# Reading a Binding Site Around One Tryptophan

Let's begin with a tryptophan. It sits in a strand of our target, its broad aromatic side chain within reach of a binder, with a phenylalanine close by and arginines on the loops around it. Greasy surface and positive charge lie side by side here, and a good partner has to answer both.

The target is a restriction endonuclease domain-containing protein from Halochromatium sp. The binder is a minibinder of 70 residues: a helix, then strands joined by loops. Every structure here was computed, and so was every verdict on binding; nothing was measured.

The target's sequence: MLSDLDGDLGSVLQERFALLNQRHSFKPGDLVCWKPGLKNRRVPAYGNPAVVLEVLEAPITDGETESGSTYFREPLSLVLGLFWDREPGRGDFVAFHFDGRRFEPFEPERA

The starting binder's sequence: SIEEEVRAAYRRSKPVIDRGYNNVIVELADDLFAHLRKSASGKEVYVYLLYYDKNGRFIKKKLVEVYPLR

Folding the sequences together gives this model.
């Protein structure tokens, strides 16, 4: 149905939003990756796992306004570890912090 | 501004650094990262900007802030 793309697009948008709100229970040591279509940072790449370092029950936010930015950033509920793959510091184990709603369990090709 | 993004990156990363993660990276843009490193003395956090080209090749590293830890 080529003429019905608006309706199909509406359903896709609703499904994508539901995916964002799907909750996963993560724990330290779990492997995770971006949910389809919800990647908002270049690192890690789609399909590349990261390891959960911490799950923050109270997501980190900017809190009170300080000099500089006054806007909230995306709430940070997940601290991920990965090996830095760029110069300088290639091979260093580094931490990133992300909104955990954008991540899902990483499943090897076969469970 | 870049100054506002650096301050925000520090603000969000400080609780993580306080939990014992001495090397935190925040992506500010597709090819621009902030690397926040707790000093060996533990008295400061150094904030470096890491610039990359579209192919992921390193361009430069620039120290842009030093935040004291209390």
């Amino acid at each position: 149905m080529l003429s019905d793309l608006d309706g199909d697009l509406g359903s896709v948008l609703q499904e994508r939003f539901a995916l964002l709100n799907q909750r996963h229970s993560f724990k330290p040591g779990d492997l995770v990756c971006w949910k389809p279509g919800l990647k908002n940072r270049r690192v890690p790449a789609y399909g590349n796992p990261a390891v959960v370092l911490e799950v923050l029950e109270a997501p980190i936010t900017d809190g009170e306004t300080e000099s500089g930015s006054t806007y909230f950033r995306e709430p940070l509920s997940l601290v991920l570890g990965l090996f830095w793959d760029r110069e300088p510091g290639r091979g260093d184990f580094v931490a990133f912090h992300f909104d955990g709603r954008r991540f899902e369990p990483f499943e090897p090709e076969r469970a | 501004s870049i100054e506002e993004e650096v301050r925000a990156a520090y603000r969000r990363s400080k609780p993580v650094i306080d939990r014992g993660y001495n090397n935190v990276i925040v992506e500010l843009a597709d090819d621009l990262f902030a690397h926040l490193r707790k000093s060996a003395s533990g008295k400061e956090v150094y904030v470096y900007l890491l610039y990359y080209d579209k192919n992921g090749r390193f361009i430069k590293k620039k120290l842009v802030e030093v935040y004291p830890l209390r």

The tryptophan is the target's Trp84, and the phenylalanine is its Phe96. In the starting design, the binder's Ile25, Phe33 and Tyr52 all touched Trp84, while binder acids faced the target's Arg41 and Arg42. Each design below was built on the best design so far.

## 1. Tyr21 to Arg

The first substitution put arginine at Tyr21, in the loop after the binder's helix. By the model, this design was much less likely to bind, so the starting design stayed in place. Tyr21 had rested against the target's Leu53, Glu54 and Ala95. With arginine there, the model could not settle on a reliable pose, so the new contacts can't be read. Arginine could in principle have paired with Glu54, but that evidently did not make up for the lost aromatic ring, which is probably what Leu53 and Ala95 favored.

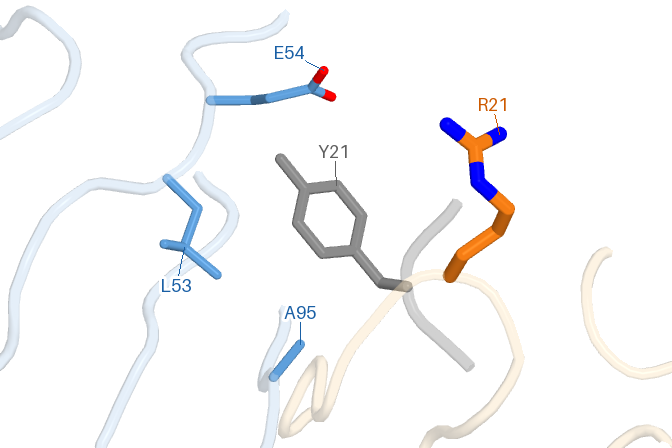
Tyr21 to Arg, laid onto the earlier design's pose, with the old side chain in gray, the new one in orange and the target's Leu53, Glu54 and Ala95 in blue. Here and below, any dashes link polar atoms that lie close in one sampled model; some don't hold up in repeat predictions, and the text doesn't count them.

## 2. Val26 to Ala, Glu27 to Asp, Asp31 to Glu, Phe58 to Gln

Next came a group of substitutions: Val26 to Ala and Glu27 to Asp in the first strand, with Asp31 to Glu and Phe58 to Gln in loops. Together they made binding much less likely, by the model, and the best design so far was unchanged. Before, Glu27 had lain along the target's Arg41 and Arg42, its side chain hydrogen-bonded to the backbone of Arg42 and Val43. Asp31 had formed a salt bridge with Arg42, Phe58 had covered Glu87 and Pro88, and Val26 had only grazed His97. The variant's placement was too uncertain to show what replaced all this. Both acids kept their charge, so a change in side-chain length, or the loss of Phe58's ring, may have mattered; the group can't tell us which.

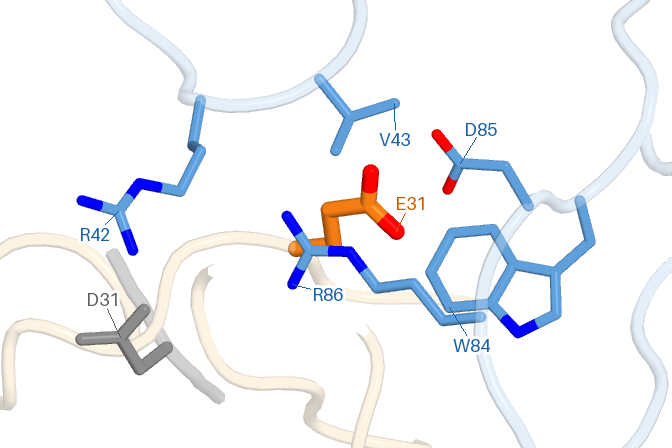
Asp31 to Glu, laid onto the earlier design's pose, near the target's Arg42, Val43, Trp84, Asp85 and Arg86.

## 3. Glu4 to Tyr, Arg11 to Glu, Arg12 to Glu, Lys61 to Arg

This design changed the helix at Glu4 to Tyr, Arg11 to Glu and Arg12 to Glu, and the last strand at Lys61 to Arg. It was less likely to bind, by the model, and was set aside. Arg12 had touched the target's Asp62 and Leu76, with a salt bridge to Asp62. Arg11 had skimmed Asp62 and Glu64, Lys61 had brushed Pro88, and Glu4 had no lasting contact. The new pose was not dependable. A likely reason is that two new acids faced a patch of the target that was already acidic, though the substitutions were never separated.

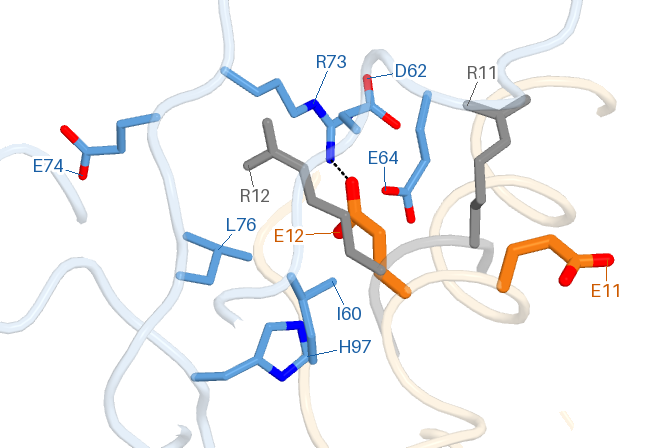
Arg12 to Glu and Arg11 to Glu, with the target's Ile60, Asp62, Glu64, Arg73, Glu74, Leu76 and His97.

## 4. Ile25 to Met

Here a single substitution, Ile25 to Met, fell in the strand beside our tryptophan. The design was much more likely to bind, by the model, and became the best design so far. Ile25 had touched the target's Trp84, Val94 and Phe96 and paired backbone to backbone with Ala95. Met25 did exactly the same. Elsewhere, the binder's Phe33 gained contact with Arg42 and Phe96, while Ser13 lost a hydrogen bond to His97, Pro15 lost Ile60 and Tyr21 lost Glu54. Methionine's longer, more flexible side chain may simply suit this greasy pocket better, but the contacts don't account for so large a gain.

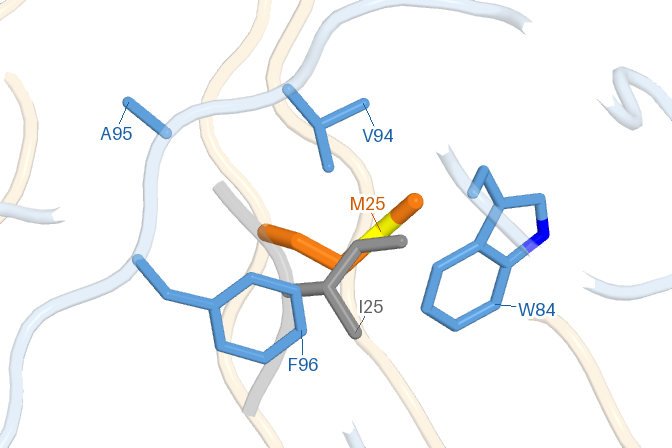
Ile25 to Met, with the target's Trp84, Val94, Ala95 and Phe96.

## 5. Ile17 to Leu

Ile17, in the helix, became leucine. This design was more likely to bind, by the model, and was carried forward. Yet neither side chain had a lasting contact with the target, and the one change seen elsewhere was a loss: the binder's Arg11 gave up a salt bridge with the target's Glu64. Nothing at the interface explains the improvement. Leucine may suit the binder's own helix better, but that is a guess.

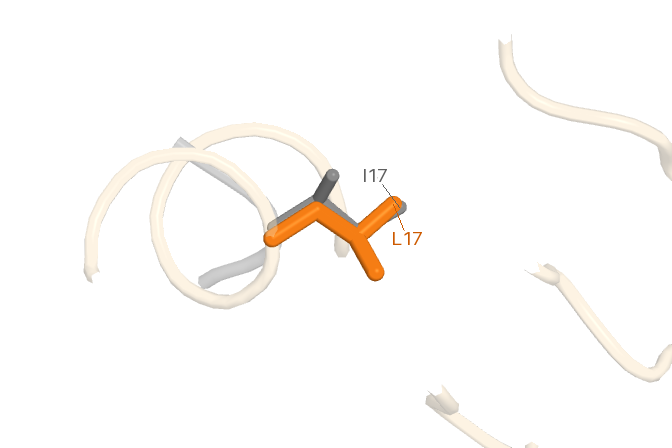
Ile17 to Leu, where no target residue is close enough to be drawn.

## 6. Lys61 to Arg

In the last strand, Lys61 became arginine, this time on its own. By the model, the design was about as likely to bind as before, and the best design so far stayed put. Lysine had only grazed the target's Pro88, and arginine did likewise. Swapping one positive side chain for another at the rim probably changed little that the target could sense.

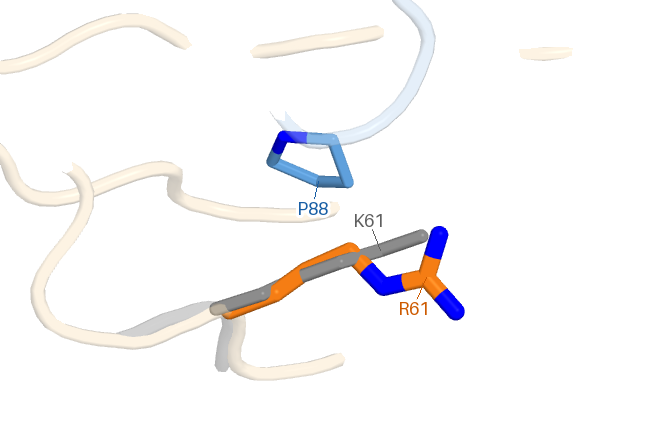
Lys61 to Arg, with the target's Pro88.

## 7. Phe58 to Ile

Phe58, in a loop near the edge of the interface, was replaced by isoleucine. The predicted chance of binding hardly moved, and the substitution was not kept. Phe58 had touched the target's Glu87 and Pro88; Ile58 kept only Pro88, and the binder's Leu50 lost its own contact there. A greasy side chain against proline was perhaps enough, with or without a ring.

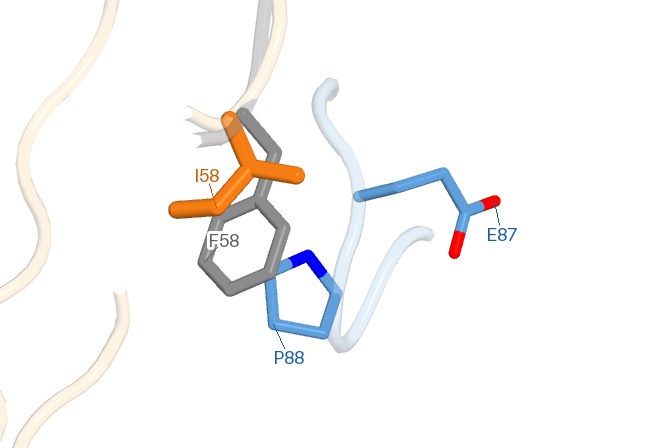
Phe58 to Ile, with the target's Glu87 and Pro88.

## 8. Tyr21 to Asp

We return to Tyr21, now changed to aspartate. By the model, this design was less likely to bind, and the best design so far held. By this stage Tyr21 rested on the target's Leu53, and Asp21 only skimmed Leu53 and Phe93. A small, charged side chain is probably a poor substitute for an aromatic ring against such greasy neighbors. Arginine had failed here too, so neither sign of charge was favored.

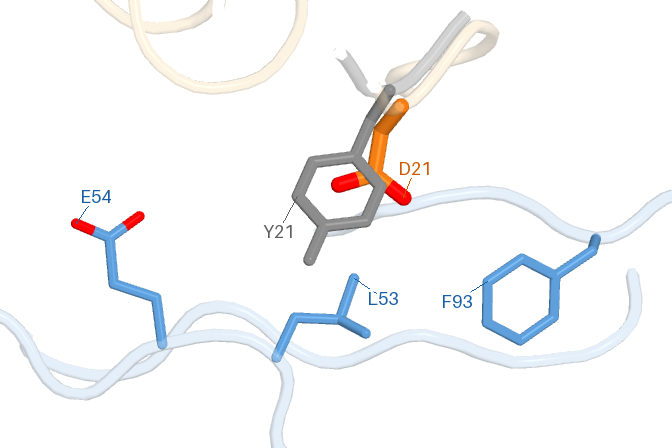
Tyr21 to Asp, with the target's Leu53, Glu54 and Phe93.

## 9. Tyr52 to Lys

The third strand carries Tyr52, and here it became lysine. The design was much less likely to bind, by the model, and was dropped. Tyr52 had lain against the target's Trp84, Arg86 and Glu87, with side-chain hydrogen bonds to Trp84 and to the backbone of Glu87. No trustworthy pose emerged for the lysine version. Lysine has no aromatic ring to offer Trp84 and would bring positive charge close to Arg86, which plausibly hurt.

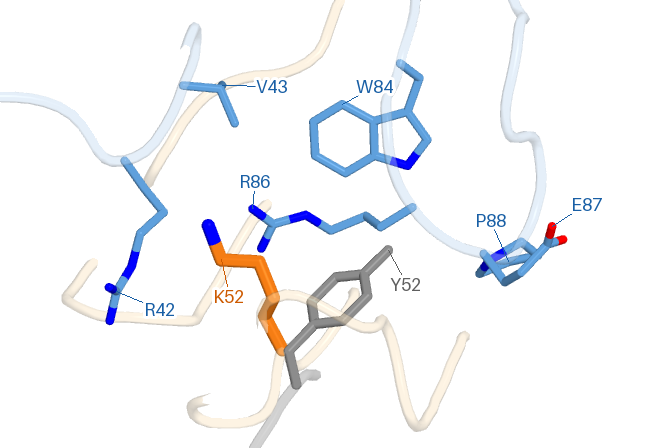
Tyr52 to Lys, laid onto the earlier design's pose, with the target's Arg42, Val43, Trp84, Arg86, Glu87 and Pro88.

## 10. Phe58 to Leu

Phe58 came up again, this time changed to leucine. The model saw this design as about equally likely to bind, so phenylalanine remained. Leu58 kept the target's Pro88 but let go of Glu87. Around it, the binder's Phe33 exchanged Arg42 for Arg86, and Leu50 lost Pro88. As with isoleucine, a greasy side chain seems to have sufficed.

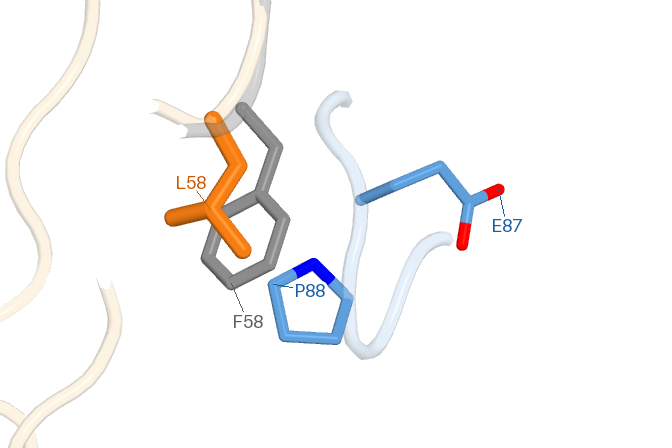
Phe58 to Leu, with the target's Glu87 and Pro88.

## 11. Arg12 to Ile, Arg19 to Lys, Gly56 to Glu, Lys61 to Arg

This design combined Arg12 to Ile and Arg19 to Lys in the helix, Gly56 to Glu in a loop, and Lys61 to Arg in the last strand. It was more likely to bind, by the model, and all four substitutions were carried forward. Arg12 had touched the target's Ile60, Leu76 and His97, with a salt bridge to Asp62. Ile12 gave up that bridge and Leu76, but reached Tyr71 and Phe72, kept Ile60 and His97, and gained a hydrogen bond from its backbone to His97. Lys19 kept the salt bridge with Glu54, and Glu56 formed a new one with Arg86. Residue 61 still only grazed Pro88. Nearby, the binder's Glu5, Ala8 and Val26 picked up Ser69, Phe72 and Tyr71 respectively. Greasy contact at 12 and opposite charge at 56 both make sense, but the credit can't be divided.

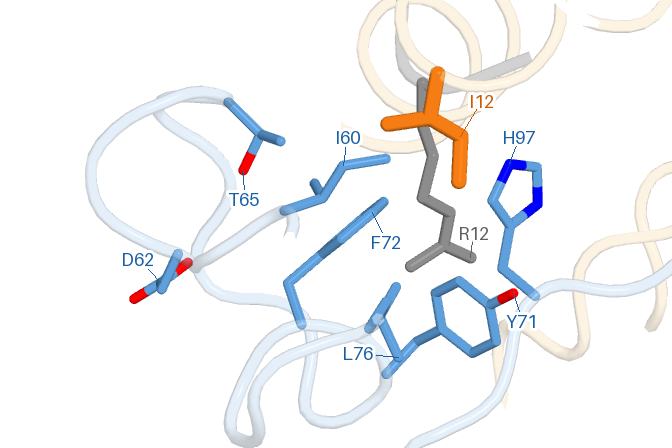
Arg12 to Ile, with the target's Ile60, Asp62, Thr65, Tyr71, Phe72, Leu76 and His97.

## 12. Lys38 to Leu

Lys38, in the second strand, became leucine. Predicted binding was essentially unchanged, and lysine stayed. Neither side chain had a lasting contact with the target, which probably explains the indifference.

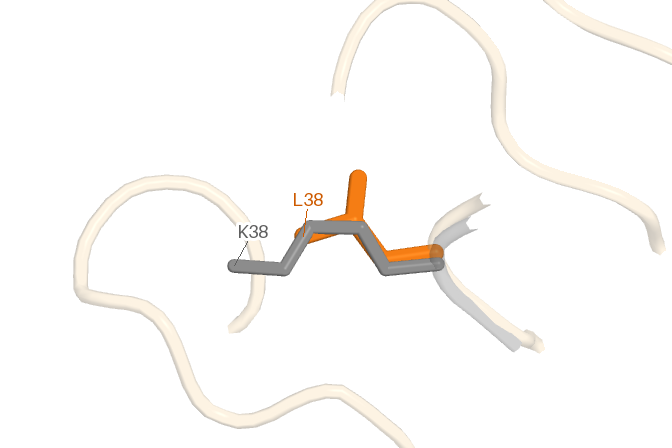
Lys38 to Leu, where no target residue is close enough to be drawn.

## 13. Ser13 to Ala

In the helix, Ser13 was changed to alanine. The result was a design less likely to bind, by the model, and serine was kept. Ser13 had just brushed the target's His97; Ala13 touched nothing steadily, and the neighboring Ile12 lost Tyr71. Losing a small polar group near His97 may have contributed, but such slight contacts explain the result only in part.

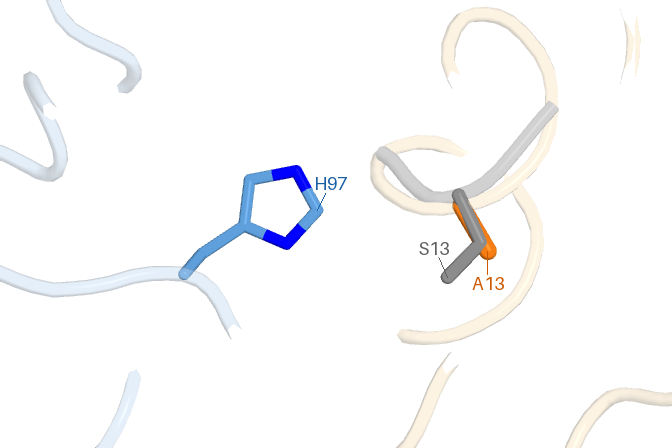
Ser13 to Ala, with the target's His97.

## 14. Glu5 to Arg, Tyr10 to Phe, Asp18 to Arg, Arg37 to Lys

Glu5 to Arg, Tyr10 to Phe and Asp18 to Arg altered the helix, while Arg37 to Lys altered the second strand. This design was much less likely to bind, by the model, and went no further. Of these residues, only Glu5 had a lasting contact, with the target's Ser69. The new pose was too unsure to interpret, and the old contacts don't explain so large a drop.

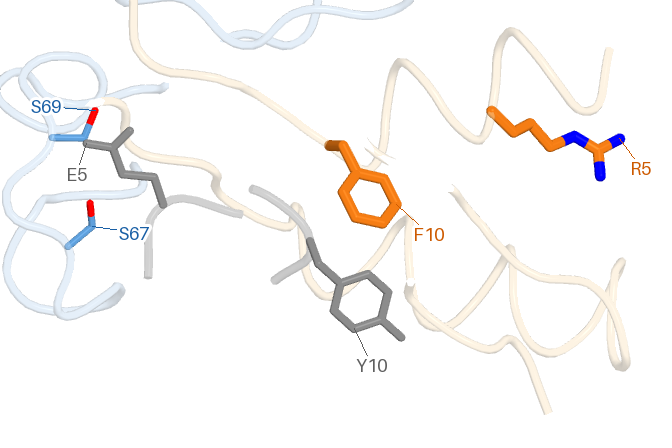
Tyr10 to Phe and Glu5 to Arg, laid onto the earlier design's pose, with the target's Ser67 and Ser69.

## 15. Glu5 to His, Glu27 to Val, Phe33 to Leu, Phe58 to Leu

Now Glu5 to His in the helix, Glu27 to Val and Phe33 to Leu in strands, and Phe58 to Leu in its loop. Together they made binding much less likely, by the model, and the best design so far stood. The binder shifted on the target. Val27 still touched Arg41 and now Phe96, but lost Arg42 and the hydrogen bond to its backbone. Leu33 kept Phe96 while losing Arg42 and Trp84. His5 traded Ser69 for a glancing touch on Thr70 and Tyr71, and Leu58 lost its hold entirely. Removing the acid that faced two arginines is a plausible cause, though not an isolated one.

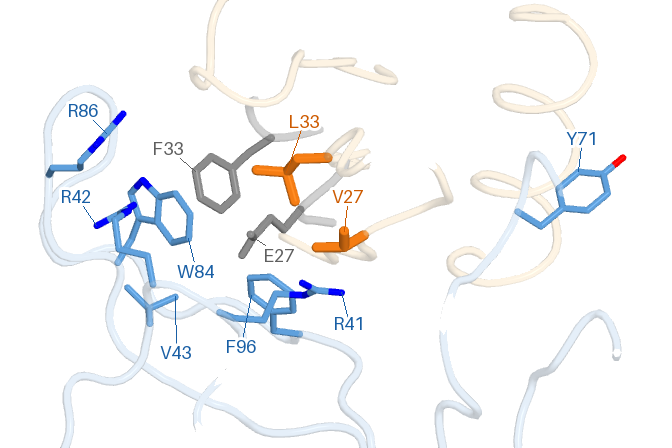
Glu27 to Val and Phe33 to Leu, with the target's Arg41, Arg42, Val43, Tyr71, Trp84, Arg86 and Phe96.

## 16. Ile12 to Ala, Met25 to Glu, Leu50 to His, Phe58 to Asp

This design took Ile12 to Ala in the helix, Met25 to Glu and Leu50 to His in strands, and Phe58 to Asp in its loop. By the model it was much less likely to bind, and it was not adopted. Ile12 had covered the target's Ile60, Tyr71, Phe72 and His97; Met25 had nestled against Trp84, Val94 and Phe96; Leu50 and Phe58 had shared Pro88. No firm pose replaced these contacts. A charged glutamate in Met25's greasy surroundings was probably costly, but the others may have added to the loss.

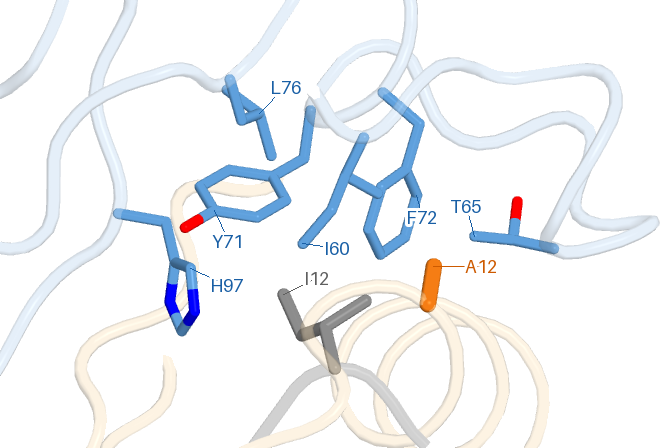
Ile12 to Ala, laid onto the earlier design's pose, with the target's Ile60, Thr65, Tyr71, Phe72, Leu76 and His97.

## What this target wants from a binder

The overall best was the design from section 11, much more likely to bind than the starting design, by the model. It carried Ile12, Leu17, Lys19, Met25, Glu56 and Arg61.

The final binder's sequence: SIEEEVRAAYRISKPVLDKGYNNVMVELADDLFAHLRKSASGKEVYVYLLYYDKNERFIKRKLVEVYPLR

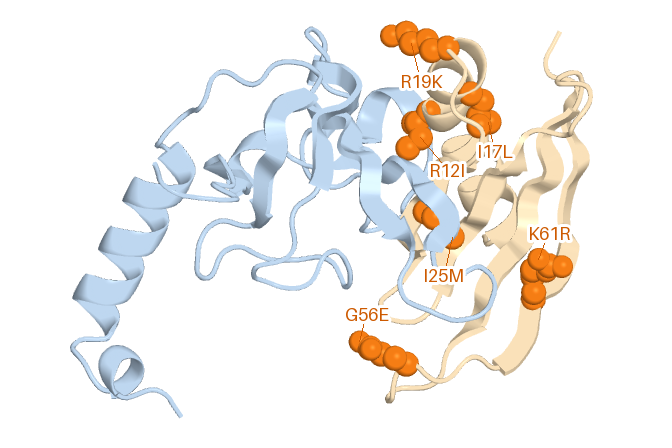
The whole final complex, with the target in pale blue, the binder in pale orange and the side chains that differ from the start as orange spheres.

So what did the predictions favor? Around the target's Trp84 and Phe96, they favored greasy and aromatic side chains. Methionine at 25 clearly beat isoleucine, and tyrosine at 52 was far better than lysine. Phe33 belongs to the same cluster, though leucine was tried there only within a losing group. At 21, keep the tyrosine: arginine and aspartate each failed alone.

Facing Arg41 and Arg42, the predictions favored keeping Glu27 and Asp31. Even swaps that preserved their charge appeared in a losing group, so length may matter, but that was never isolated. Glu56 offers a similar match to Arg86, and Lys19 to Glu54; both arrived in a winning group.

Along the helix, Ile12 looks well suited to the target's Ile60, Tyr71, Phe72 and His97, while glutamate and alanine there appeared only in losing groups. Serine at 13 was favored over alanine. At 58, phenylalanine, isoleucine and leucine served about equally when tried alone; glutamine and aspartate appeared only in groups that failed. Lysine and arginine were interchangeable at 61, and leucine at 38 made no difference.

Above all, the predictions advise against placing charge in the greasy center, or stripping acids from the arginine side. And Leu17 is a useful reminder that a substitution can help, by the model, without touching the target at all.